# Shaping a nanobody against a Prochlorococcus phosphoribosyltransferase

The target was a predicted phosphoribosyltransferase from the cyanobacterium Prochlorococcus.

Target sequence: MRLLSWEEFNSCVQKIAYLCRDKDFSGVYGVPRGGLCLAVSISHILRIPFLQDPAPNSLVVDDVYETGLTLDTFREIPDVTAFVWLSKVECGWWNAIEVCAPEEWIVFPWEEPLFAKEEEEFYRLNRN

The binder was a nanobody (VHH) with this starting sequence: EVQLVESGGGVVQPGGSLRLSCAASGFTFSEYVMAWYRQAAGIERELIASINWLGYTFYVDSVKGRFTISRDNSENTMYLQMNSLRAEDTGLYYCARLLSGRYPVLYWGQGTLVTVSS

The site combined helices, loops and short stretches of strand. One part comprised target L69, T70, T73 and F74, with loop residues V31, P32 and P54. Another took in the target loop from I106 to E111 and the helix bearing E119, E120, F122 and Y123. Numbering is sequential along each chain and follows no antibody scheme.

Structures and outcomes were computed rather than measured, with each outcome reflecting how a structure prediction model rated the interface. Every variant was made from, and compared with, the best design so far, called the incumbent.

## 1. N52Q

N52Q, in CDR2, scored below the starting design. The asparagine had rested against target T73 and formed a hydrogen bond with it, whereas the glutamine variant could not be placed reliably. Glutamine keeps the amide but adds a methylene, which may have carried that group past its partner.

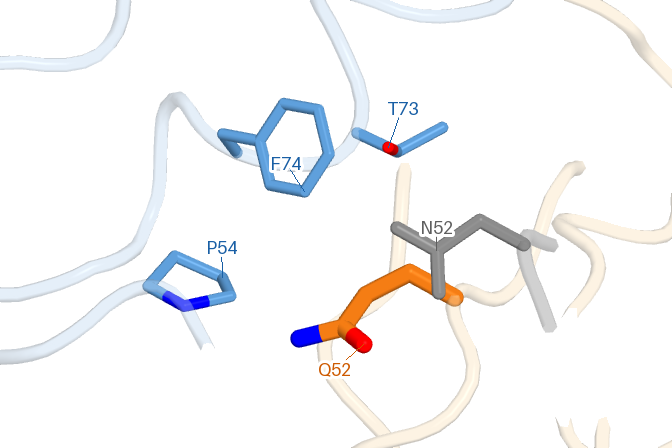
N52Q near target P54, T73 and F74, with the old side chain gray, the new one orange and target residues blue. Here and below, any dashes link polar atoms that lie close in one sampled model; some don't hold up in repeat predictions, and the text doesn't count them.

## 2. Y103G

The CDR3 change Y103G also scored below the incumbent. The tyrosine had lain against target E119 and Y123 and hydrogen-bonded to E120. No dependable pose emerged with glycine, which offers neither a ring to cover the helix nor a hydroxyl to meet a carboxylate.

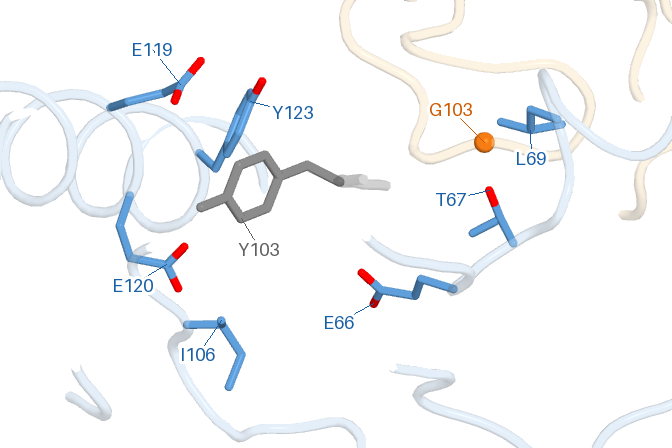
Y103G, laid onto the earlier design's pose, with target residues including E119, E120 and Y123.

## 3. S50Q

With S50Q in CDR2, the design scored below the incumbent. The serine had only grazed target L69 and T73. The variant's placement was uncertain, but one plausible reading is that the gap was too small for glutamine.

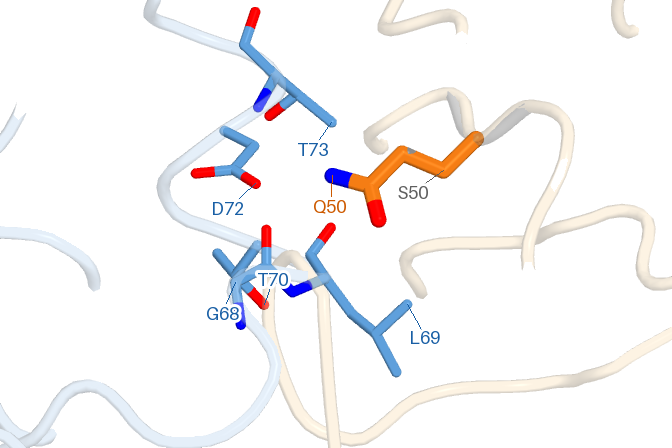
S50Q, superimposed on the earlier design's pose, near target L69, T70, D72 and T73.

## 4. W53I

The CDR2 variant W53I scored below the incumbent. Tryptophan had spread its indole across target V31, P32 and T70. The model did not settle on a complex for isoleucine, which is also hydrophobic but probably too small to span the same surface.

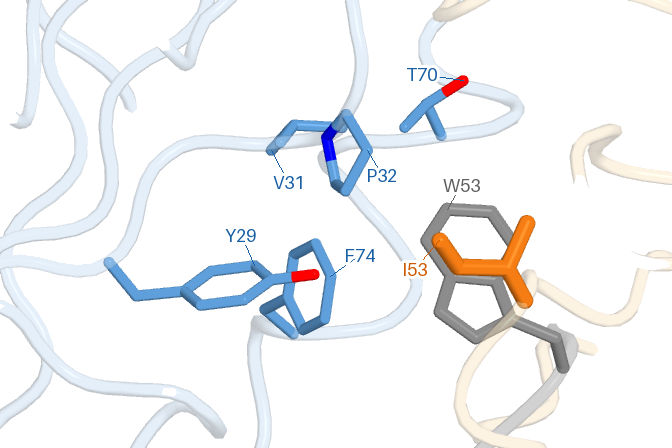
W53I among target Y29, V31, P32, T70 and F74.

## 5. N52S

Shortening binder position 52 through N52S gave a score below the incumbent's. Serine can form hydrogen bonds, but no trustworthy pose showed it replacing asparagine's bond to target T73. Since longer and shorter polar residues both fared worse, asparagine's reach seemed to matter.

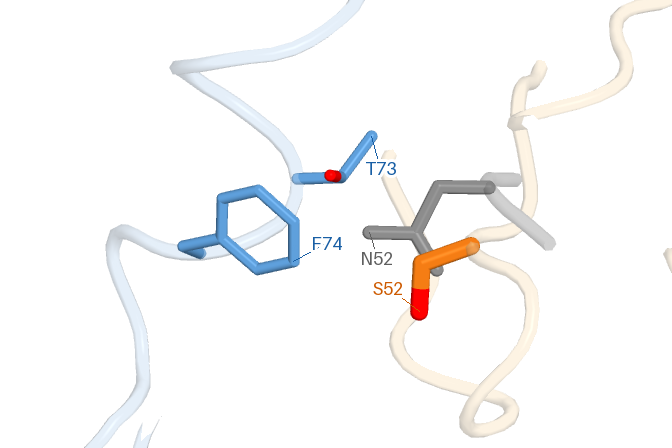
N52S beside target T73 and F74.

## 6. R102Y

R102Y, in CDR3, scored below the incumbent. Arginine had nestled against target V64 and F108, hydrogen-bonded to the backbone of I106 and formed a salt bridge with E111. The variant's geometry remained unresolved. Tyrosine might supply some packing, but its neutral ring cannot replace the charge pairing.

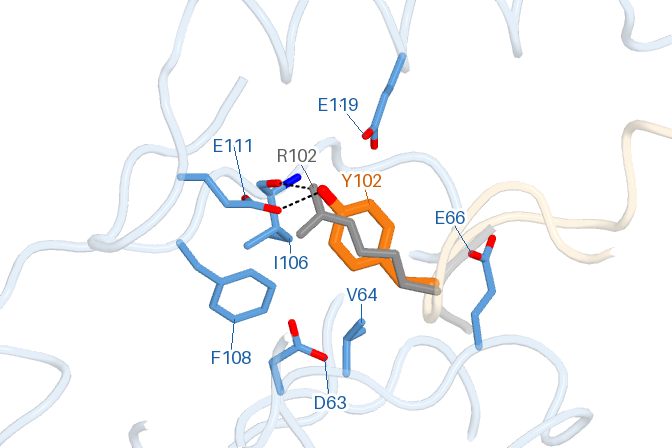
R102Y with target residues including V64, I106, F108 and E111.

## 7. Y107V

The design carrying Y107V in CDR3 scored below the incumbent. The binder's tyrosine had leaned on target F122, bringing aromatic side chains together. Valine may have been too short to reach that ring, although the predicted complex was too uncertain to confirm this.

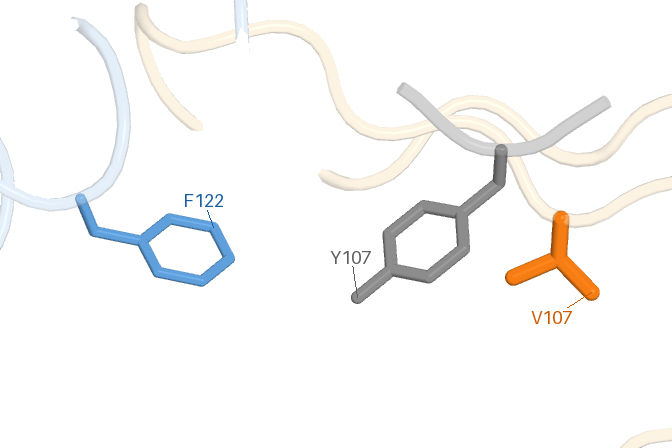
Y107V beside target F122.

## 8. Y103W

Enlarging the ring with Y103W put the score below the incumbent's. Tyrosine had combined packing against target E119 and Y123 with a hydrogen bond to E120, while tryptophan yielded no reliable arrangement. Together with the glycine result, this suggested that the helix suited tyrosine's particular shape and hydroxyl.

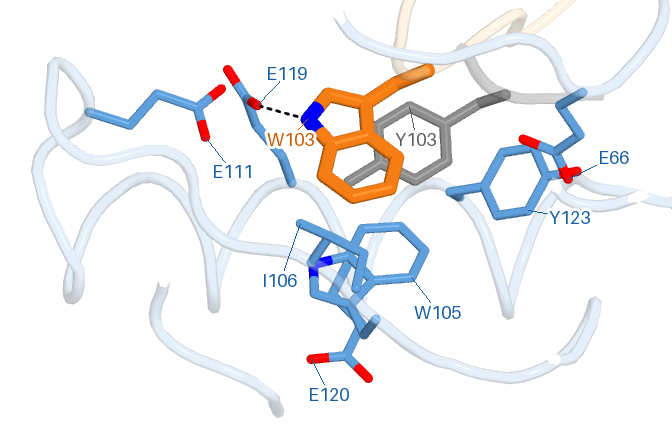
Y103W with target residues including E119, E120 and Y123.

## 9. L98V

L98V, in CDR3, scored above the incumbent and was carried forward. Valine touched target L69, as leucine had. The new contacts lay further along the loop, where binder P104 now met target L69 and binder V105 met target F122. The shorter, beta-branched side chain may have let CDR3 settle closer to the target while preserving its own hydrophobic contact.

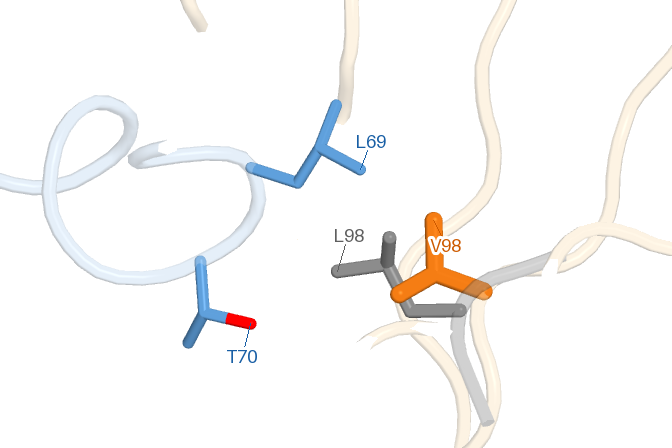
L98V beside target L69 and T70.

## 10. R102Y

Repeated on the L98V background, R102Y scored far below the incumbent. Arginine here had contacted target D63 as well as V64 and F108, retaining its bond to the I106 backbone and its salt bridge with E111. Tyrosine again left the pose in doubt, supporting the inference that this partly acidic region preferred a long, positively charged side chain.

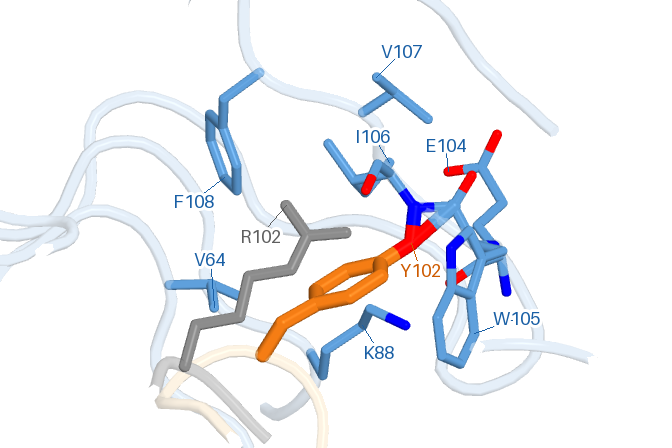
R102Y with target residues including V64, I106, V107 and F108.

## 11. Y103G

Y103G, now combined with L98V, scored far below the incumbent. The tyrosine had hydrogen-bonded to target E120 and sat against both E120 and Y123. As before, the glycine variant could not be positioned with confidence, so the contacts gained with L98V apparently did not make this side chain dispensable.

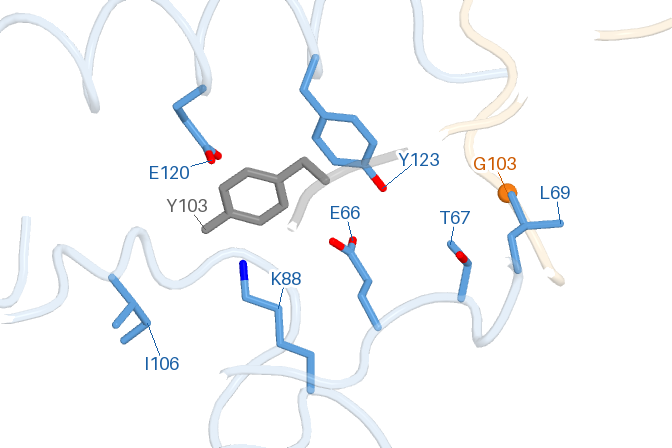
Y103G, overlaid on the earlier design's pose, near target T67, L69, E120 and Y123.

## 12. V33T

In CDR1, V33T scored below the incumbent. Valine had pressed against target T70, and its replacement gave no convincing pose. Threonine is nearly the same shape but trades a methyl for a hydroxyl, so the cost may have come from burying a polar group without a suitable partner.

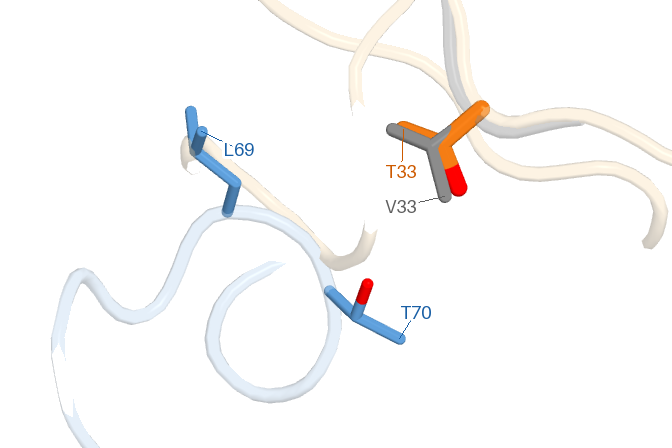
V33T, laid onto the earlier design's pose, beside target L69 and T70.

## 13. L54Y

The CDR2 change L54Y scored far below the incumbent. Leucine had fitted against target loop residues D53 and P54. With tyrosine, the nanobody's placement became uncertain. The larger, rigid ring or its hydroxyl may have been hard to accommodate beside the proline.

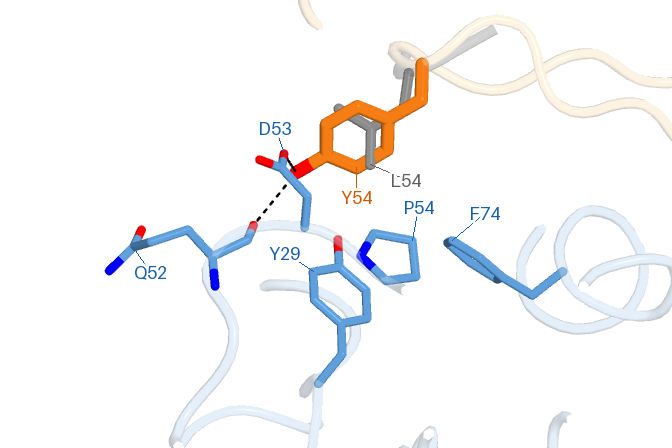
L54Y among target Y29, Q52, D53, P54 and F74.

## 14. P104G

P104G, in CDR3, scored far above the incumbent and was kept alongside L98V. Proline had packed against target T67, L69 and Y123, which glycine merely brushed. Binder V105 also lost its contacts with target F122 and Y123.

In exchange, the backbone of binder G101 formed hydrogen bonds to target T67 and T70, and the backbone of binder Y103 bonded to target Y123. Proline restricts backbone angles, whereas glycine permits an unusually wide range. That freedom probably let the loop turn its main-chain polar groups toward the target, outweighing the lost packing.

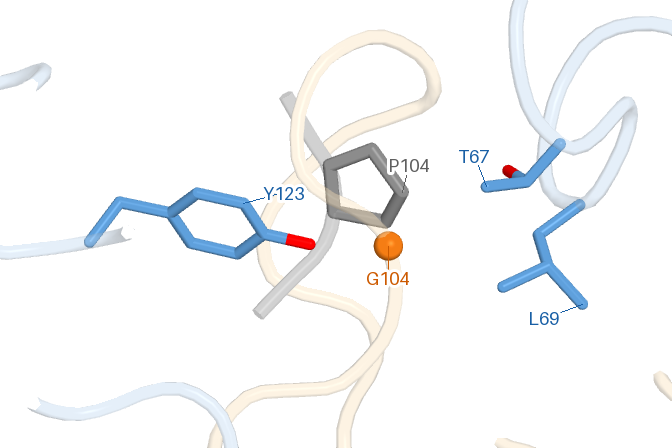
P104G beside target T67, L69 and Y123.

## 15. L54N

With L54N, the design scored far below the incumbent. Leucine had made a nonpolar contact with target P54, and the asparagine variant had no well-defined pose. Although similar in size to leucine, asparagine is polar, and its amide was probably a poor match for the proline's hydrocarbon ring.

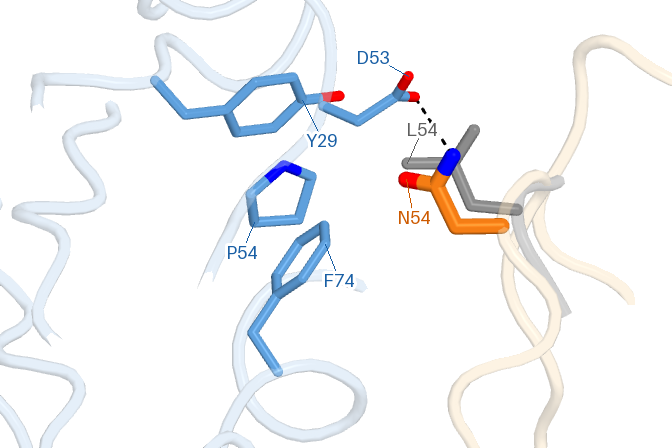
L54N near target Y29, D53, P54 and F74.

## 16. L54F

L54F scored below the incumbent. Where leucine had touched target P54, phenylalanine reached Y29, D53, P54 and F74, but binder Y56 lost its own contact with target P54. The broader packing alone does not explain the decline, although the ring may have crowded its neighbor. Across the changes at this position, a nonpolar residue of moderate size appeared to fit best.

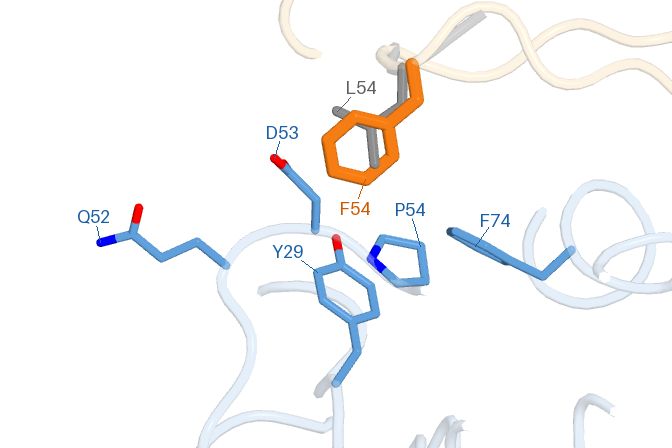
L54F among target Y29, Q52, D53, P54 and F74.

## 17. G101S

The CDR3 variant G101S scored above the incumbent and replaced it. Glycine's backbone hydrogen bonds to target T67 and T70 gave way to a serine that hydrogen-bonded to target D62 and rested against T70. Elsewhere, the backbone bond to target Y123 shifted from binder Y103 to G104, and binder N52 gained contact with target F74. A small hydroxyl donor suits an aspartate carboxylate, which may explain the improvement, though the accompanying adjustments could also have contributed.

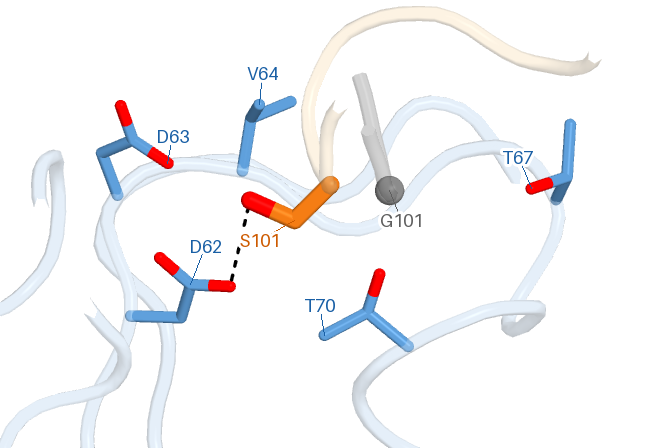
G101S among target D62, D63, V64, T67 and T70.

## The resulting design

The best design combined L98V, P104G and G101S, all in CDR3. It scored far above the start, and its interface was predicted with confidence.

Final sequence: EVQLVESGGGVVQPGGSLRLSCAASGFTFSEYVMAWYRQAAGIERELIASINWLGYTFYVDSVKGRFTISRDNSENTMYLQMNSLRAEDTGLYYCARVLSSRYGVLYWGQGTLVTVSS

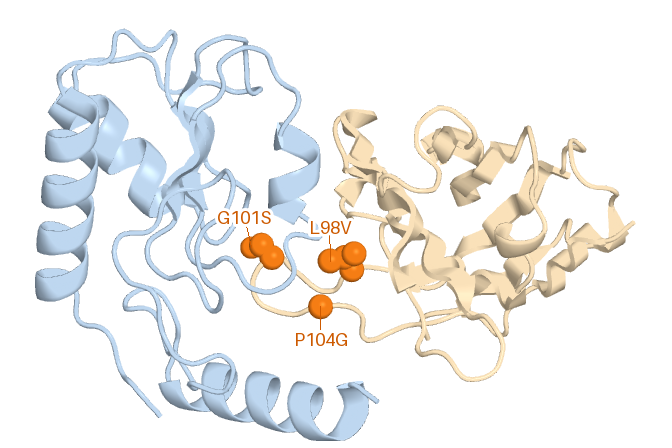
The whole final complex, with the target pale blue, the binder pale orange and the side chains that differ from the start shown as orange spheres.

## What this target wants from a binder

In CDR2, the predictions favored asparagine at 52 to hydrogen-bond with target T73, tryptophan at 53 to cover target V31, P32 and T70, and leucine at 54 against target P54. Nearby, they preferred a small serine at binder position 50 and compact valines at 33 and 98, the valines facing target T70 and L69 respectively. Binder L47, Y56, F58 and L106 added packing, but were never varied.

In CDR3, the favored residues paired donors with the target's acids: binder S101 with D62, R102 with E111 and Y103 with E120. Glycine at binder position 104 appeared to let the backbone engage target Y123. Tyrosine was preferred to valine at binder position 107 in the starting design, where it met target F122.

The predictions argued against resizing binder N52, enlarging S50, shrinking W53, removing the charge of R102 or replacing Y103. They also disfavored polar groups at binder positions 33 and 54, aromatic rings at 54 and proline at 104. Predicted binding appeared to depend more on well-fitted side chains and well-placed hydrogen bonds than on additional bulk.